Shaping a minibinder against a phage tail assembly protein

The surface this binder covers, on a phage tail assembly protein from Paenibacillus, is made of helices and an adjoining loop. It mixes aromatic and aliphatic side chains with polar and charged ones. The binder has 79 residues and meets this surface with two helices and the loop between them.

Target sequence: MKENENTEQVEKVEVATAGTVIRLSRPFTWEGVEYKELDLNFERLTGDEIVSLESDFLALNEGKNFIPYMKSEHPAYQAVLAAKALGVHYNFMKKLPAKDFNRVTKAARDFLRDWD

Starting binder: SEEEEELEAEGLEIIRENLEDSPEPLVKNLPLEEAKEFIRQIAEFLRDFFGVDEDAVAEIIEEYLAKLDELDAAEAAAN

The predicted pose of the binder on its target:
Amino acid sequence: MKENENTEQVEKVEVATAGTVIRLSRPFTWEGVEYKELDLNFERLTGDEIVSLESDFLALNEGKNFIPYMKSEHPAYQAVLAAKALGVHYNFMKKLPAKDFNRVTKAARDFLRDWD
Amino acid sequence: SEEEEELEAEGLEIIRENLEDSPEPLVKNLPLEEAKEFIRQIAEFLRDFFGVDEDAVAEIIEEYLAKLDELDAAEAAAN
Repeated sequence: MKENENTEQVEKVEVATAGTVIRLSRPFTWEGVEYKELDLNFERLTGDEIVSLESDFLALNEGKNFIPYMKSEHPAYQAVLAAKALGVHYNFMKKLPAKDFNRVTKAARDFLRDWD
Repeated sequence: SEEEEELEAEGLEIIRENLEDSPEPLVKNLPLEEAKEFIRQIAEFLRDFFGVDEDAVAEIIEEYLAKLDELDAAEAAAN
């Protein structure tokens, strides 16, 4: 499907792709694996994973009792969401080049805005 | 070592970019005091996340809090 679309159809459309693909500004190595791009498949997230975002967000945001009701605009929430979509611990986000971190959290923010 | 220097420099730039895009949506959707708290929360999170100099980030925070005050004053004038 994808390769057929890449040859003729897909240069216009990425129909089978459920996520956002981000090409990294430079190769990034995490735990011995080299990444040149990230496939952020937000549609594979389950209800259990979404519920666990609150725990991860609180942990990453170091325990503030006041969670902003605009949390979709908070980079910590965007980062933990992106990590869930990649299937990695959010420490992955801490090691990304900052420009790539910004691109990935923006993709998460865009998804969250469409969610509502 | 070069990675650390690049991360710190890029971290400061990312903090500015996040705060540059934040004041208008925050003022439109939050009372001023909540918008200010959110700016501080974003900046302080990114400061710790990228390991950036505390004083440099504090100066950036003050800059964007002042932008919030300007936007809030504009809203009050329209009232």

All structures and outcomes here are computed: a prediction, not an assay, decides each verdict. Each round mutates the baseline, the best design so far, and only an improvement is carried forward.

Round 1 changes binder Leu30 to Arg and Leu46 to Ala. The first leucine rests on target Tyr69 and Met70, the second on target Pro75 and Phe101. Predicted affinity declines from the baseline. No reliable pose emerges, so lost hydrophobic packing is only a plausible cause, and neither mutation can be singled out.

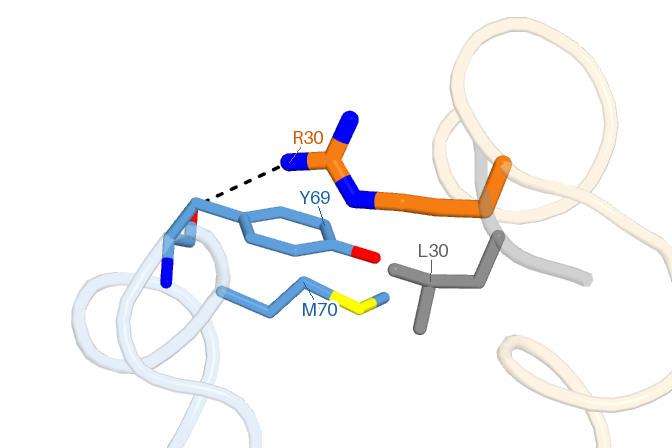
Leu30 to Arg beside target Tyr69 and Met70, with the old side chain gray, the new one orange and target residues blue. The close-ups each come from a single predicted structure, whose polar contacts are dashed; some don't hold up in repeat predictions, and the text doesn't count them.

Round 2 changes Phe49 to Leu, where the ring lies against target Met93, Lys94 and Phe101. The prediction is a better binder, which becomes the baseline. Leucine keeps target Lys94 and Phe101 and gives up Met93, suggesting that a smaller, more flexible hydrophobe fits this spot more easily.

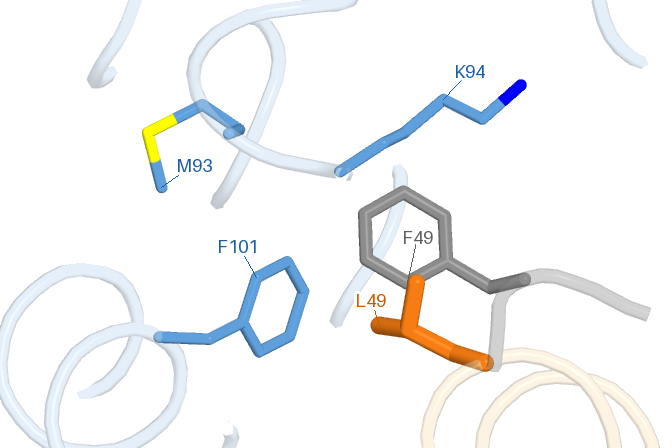
Phe49 to Leu with target Met93, Lys94 and Phe101.

Round 3 combines Glu17 to Lys, Phe38 to Leu and Leu46 to Glu. Glu17 hydrogen-bonds to target Asn102 and pairs with target Lys106. Phe38 contacts target Phe66, Ile67, Met70, Glu73 and His74, and Leu46 meets target Pro75. Interaction is expected to be essentially unaffected. Lys17 has no stable partner, Leu38 only grazes the target, and Glu46 still reaches the proline. A new salt bridge from binder Asp21 to target Arg113 may offset the losses, although the like-charged target Asp110 is also close.

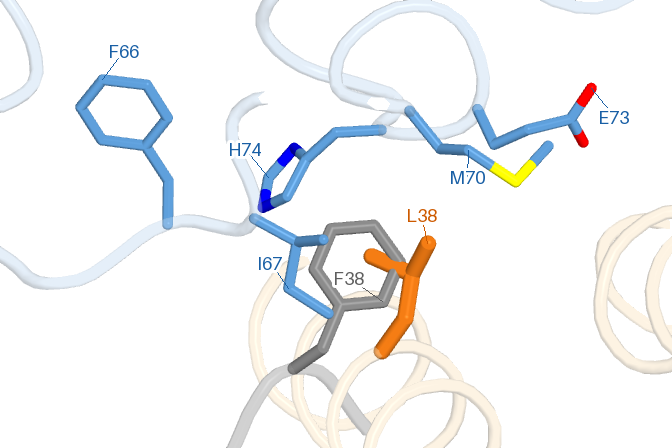
Phe38 to Leu with target Phe66, Ile67, Met70, Glu73 and His74.

Round 4 changes Gly11 to Asn and Ile42 to Val. The glycine has no lasting contact, while the isoleucine sits on target His74 and Pro75. The computed outcome is an improvement, and both mutations are kept. Val42 holds the same partners and Asn11 brushes target Ala98, while binder Glu10 loses its packing on target Lys99. These contacts do not explain the gain.

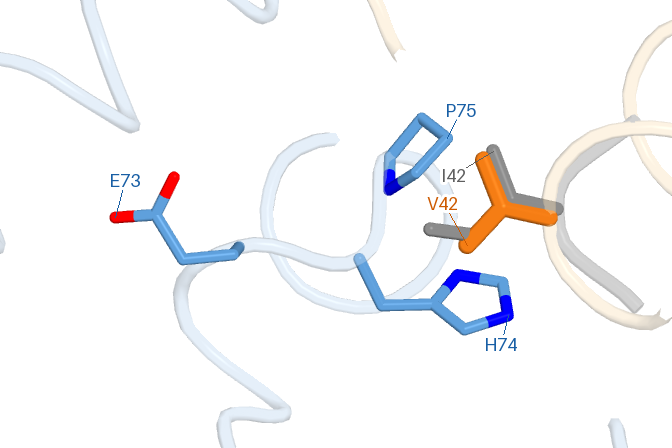
Ile42 to Val with target Glu73, His74 and Pro75.

Round 5 changes Gln41 to Ser. The glutamine hydrogen-bonds to the backbone of target Asn65 and leans on target Phe66. Predicted affinity improves, and the serine joins the baseline. It stays against Phe66 and now hydrogen-bonds to target His74, so a short polar side chain probably suits the spacing here.

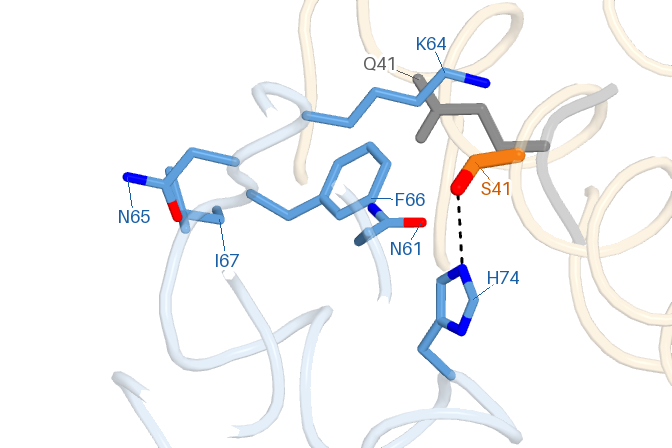
Gln41 to Ser among target residues including Asn65, Phe66 and His74.

Round 6 changes Asn11 to Leu, at a position that just reaches target Ala98. The prediction is no real change in binding, so the asparagine stays. Leucine touches the alanine just as lightly and seems to bury little. Binder Ser41 gains a hydrogen bond to target Asn61, with no evident benefit.

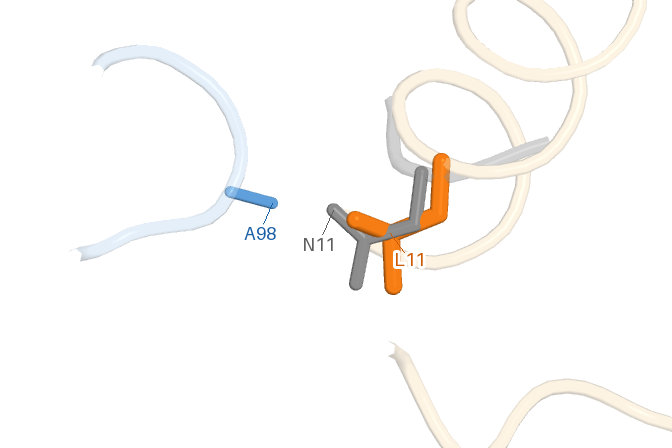
Asn11 to Leu with target Ala98.

Round 7 combines Glu10 to Met, Glu37 to Phe and Phe45 to Val. The glutamates skim target Lys99 and Phe66 respectively, and Phe45 covers target His74, Pro75, Ala76 and Phe101. Interaction is expected to be disfavoured. Met10 finds no partner, Phe37 settles on target Lys64 and Phe66, and Val45 retains only target His74. The lost coverage may outweigh the new packing, though the mutations are not separated.

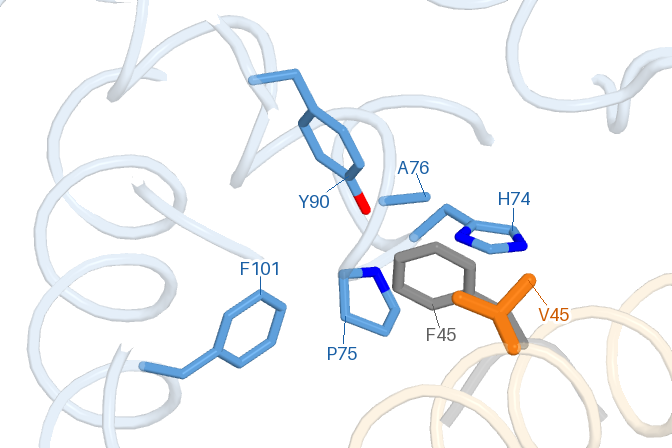
Phe45 to Val with target His74, Pro75, Ala76, Tyr90 and Phe101.

Round 8 combines Glu34 to Gln, Glu44 to Leu and Phe45 to Ile. Neither glutamate has a stable contact in the baseline, and Phe45 covers the patch just described. Modelled engagement improves, and all three are carried forward. Gln34 lies against target Tyr69 and makes a backbone hydrogen bond with it, Leu44 meets target Asn65, and Ile45 contacts target Asn61, Asn65 and Ala76. Together they appear to spread the binder's hold along the target loop.

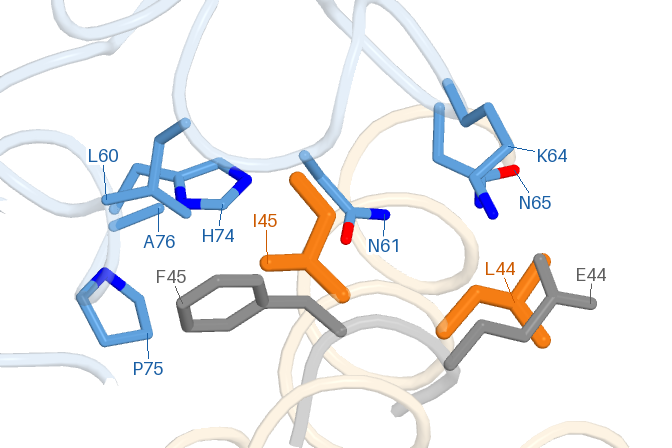
Phe45 to Ile and Glu44 to Leu among target residues including Asn61, Asn65 and Ala76.

Round 9 changes Ile14 to Thr and Ser41 to Thr. Ile14 rests on target Ala98, Lys99 and Asn102. Ser41 touches target Ile67 and hydrogen-bonds to the target's His74 and Asn65 backbone. Predicted affinity falls far below the baseline, and the binder can no longer be placed with confidence. Threonine may offer too little hydrophobic surface at position 14, crowd position 41, or both.

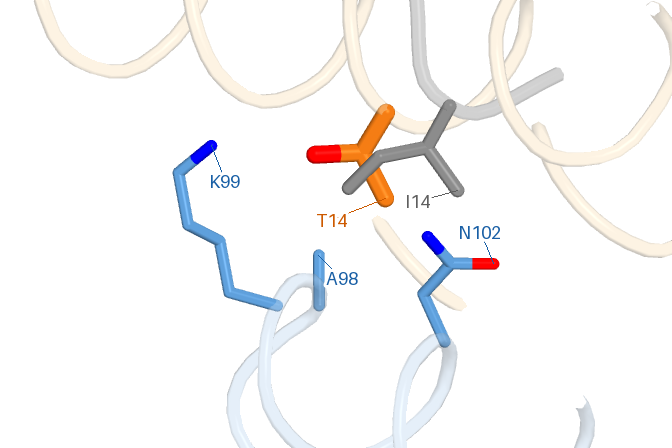
Ile14 to Thr with target Ala98, Lys99 and Asn102.

Round 10 combines Leu26 to Tyr, Gln34 to Ile and Ile45 to Trp. Leu26 touches target Met70, Gln34 holds target Tyr69, and Ile45 meets target Asn61, Asn65 and Ala76. The prediction is a worse binder. Tyr26 keeps the methionine and Trp45 takes the patch Phe45 once covered, but Ile34 only grazes target Tyr69, and binder Ser41 loses target Asn65 and Ile67. A looser hold on the loop is a likely cause.

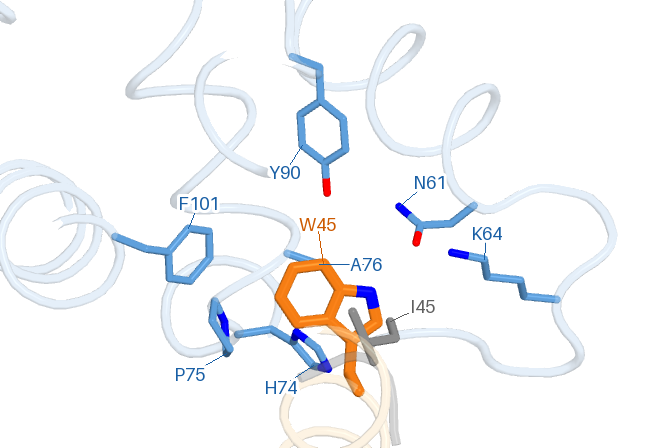
Ile45 to Trp among target residues including His74, Pro75, Ala76 and Phe101.

Round 11 changes Leu46 to Pro, where the leucine lies on target Pro75 and Phe101. Interaction is expected to be strongly disfavoured, and no dependable pose results. Since glutamate is tolerated here in round 3, the likely problem is the backbone: proline lacks an amide hydrogen and can kink the binder's second helix.

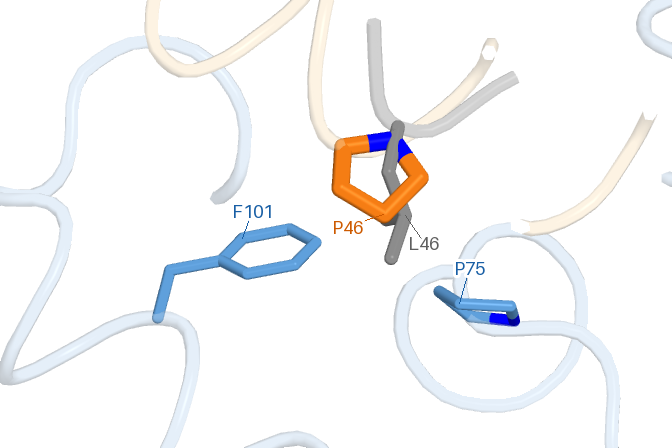
Leu46 to Pro with target Pro75 and Phe101.

Round 12 changes Leu44 to Lys, replacing a side chain that rests on target Asn65. The computed outcome is a loss. Lys44 makes no lasting contact, and binder Leu30 and Gln34 both let go of target Tyr69, although binder Glu37 gains a salt bridge to target Lys64. The leucine probably helps seat the target loop as a whole.

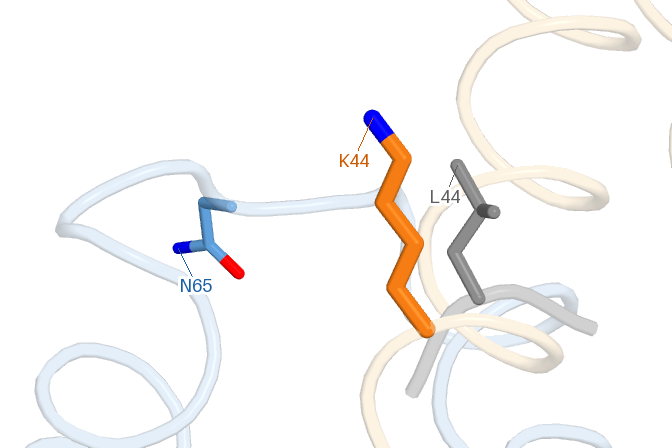
Leu44 to Lys with target Asn65.

Round 13 changes Asn18 to Glu and Glu37 to Gln. Asn18 touches target Pro75 and hydrogen-bonds to target Asn102, while Glu37 skims target Ile67 and Tyr69. Predicted affinity declines. Gln37 remains peripheral and Glu18 keeps the proline, but binder positions 17 and 18 both lose their bonds to target Asn102. An amide, which can donate as well as accept hydrogen bonds, may suit that partner better than a longer, charged side chain.

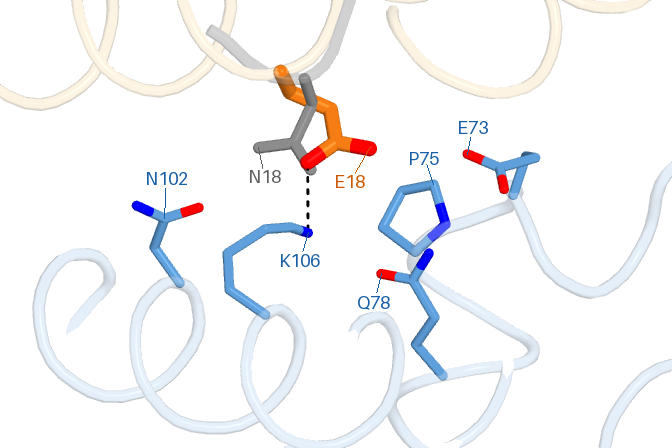
Asn18 to Glu with target Glu73, Pro75, Gln78, Asn102 and Lys106.

Round 14 changes Asn11 to Thr, again at the light contact with target Ala98. The prediction is a far worse binder. Threonine sits more firmly on the alanine, yet binder Gln34 loses its bond to target Tyr69, Leu44 leaves target Asn65, and Ile45 leaves target Asn61. Because leucine is tolerated here, branching next to the backbone may be what shifts the binder.

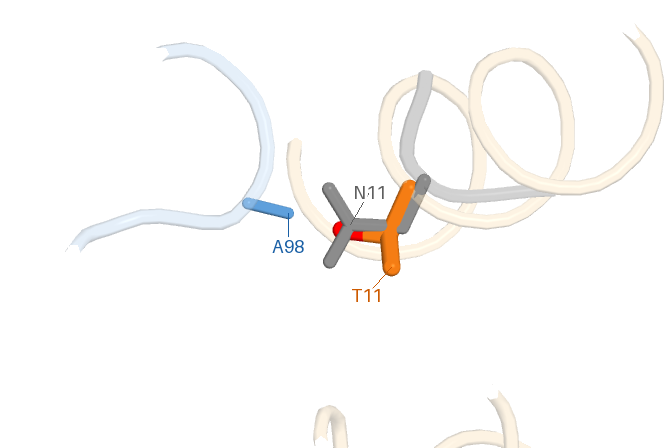
Asn11 to Thr with target Ala98.

Round 15 changes Leu30 to Phe and Phe38 to Leu. Both old residues contact target Tyr69 and Met70, and Phe38 also reaches target Ile67, Glu73 and His74. Interaction is expected to be strongly disfavoured. Phe30 keeps its partners, Leu38 retains only target Met70 and Glu73, and binder Leu26 loses the methionine. Leu38 also appears in round 3 without a net loss, so the cost may come from Phe30, the pairing or the changed baseline.

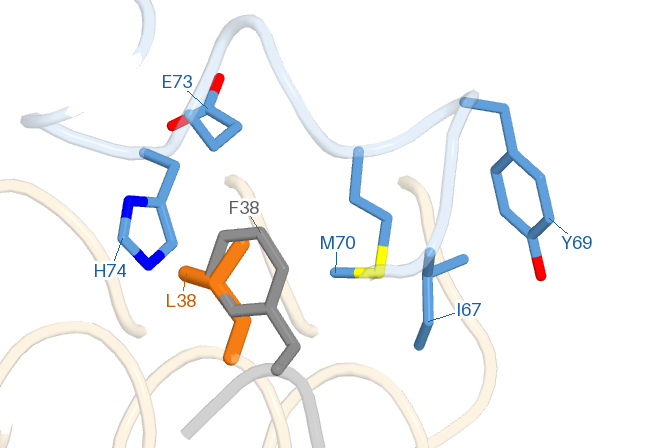
Phe38 to Leu with target Ile67, Tyr69, Met70, Glu73 and His74.

Round 16 changes Gln34 to Gly, where the glutamine has packing and a backbone hydrogen bond with target Tyr69. Modelled engagement weakens. Glycine makes no stable contact, and binder Ser41 and Leu44 both lose target Asn65. Removing the side chain, and perhaps making the helix more flexible, seems to release the target loop.

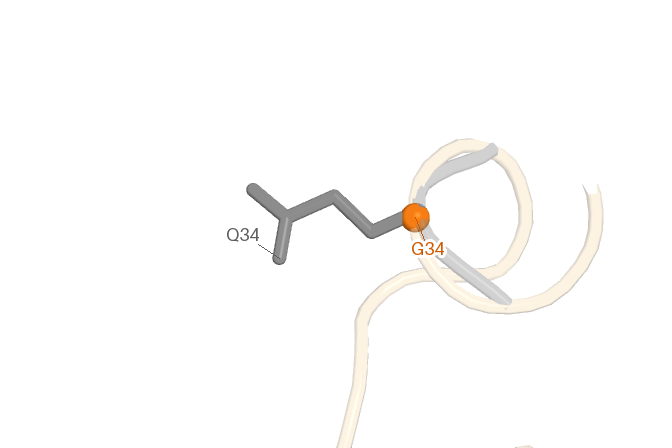
Gln34 to Gly, with the old binder laid onto the new pose and no target residue close enough to draw.

The best design is therefore the baseline from round 8, carrying Gly11 to Asn, Glu34 to Gln, Gln41 to Ser, Ile42 to Val, Glu44 to Leu, Phe45 to Ile and Phe49 to Leu. It is predicted to bind far better than the start, with a confidently modelled interface.

Final binder: SEEEEELEAENLEIIRENLEDSPEPLVKNLPLEQAKEFIRSVALILRDLFGVDEDAVAEIIEEYLAKLDELDAAEAAAN

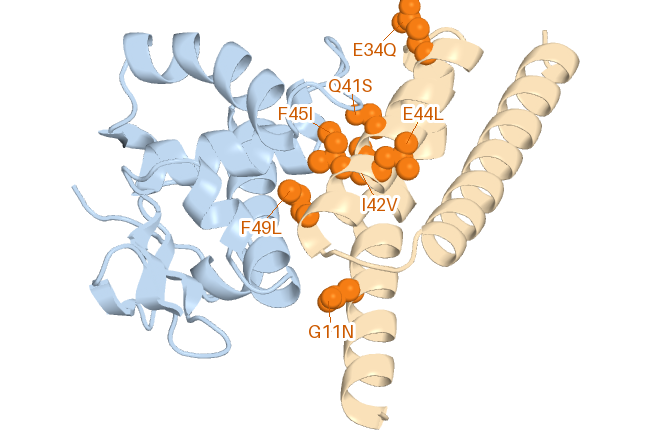
The final complex, with the target pale blue, the binder pale orange and side chains that differ from the start as orange spheres.

Against this target, the predictions favour a binder that holds the helices and the loop together. On the target's helices, that means hydrophobic side chains: binder Ile14, Val42, Leu46, Leu49 and Phe50 around target Pro75, Ala98 and Phe101, with leucine preferred to phenylalanine at 49. Beside them, binder Glu17 and Asn18 hydrogen-bond to target Asn102.

Along the loop, the favoured design sets binder Leu26, Leu30, Gln34 and the aromatic Phe38 around target Tyr69 and Met70. A small, polar Ser41 bridges the target's Asn65 backbone and His74, aliphatic Leu44 and Ile45 cover target Asn65, and acidic Asp48 pairs with target Asn61 and Lys64. The predictions argue against proline at binder position 46, threonine at 11, lysine at 44 and glycine at 34. They also warn against threonines at 14 and 41 together and Phe30 with Leu38, though these are judged only as pairs.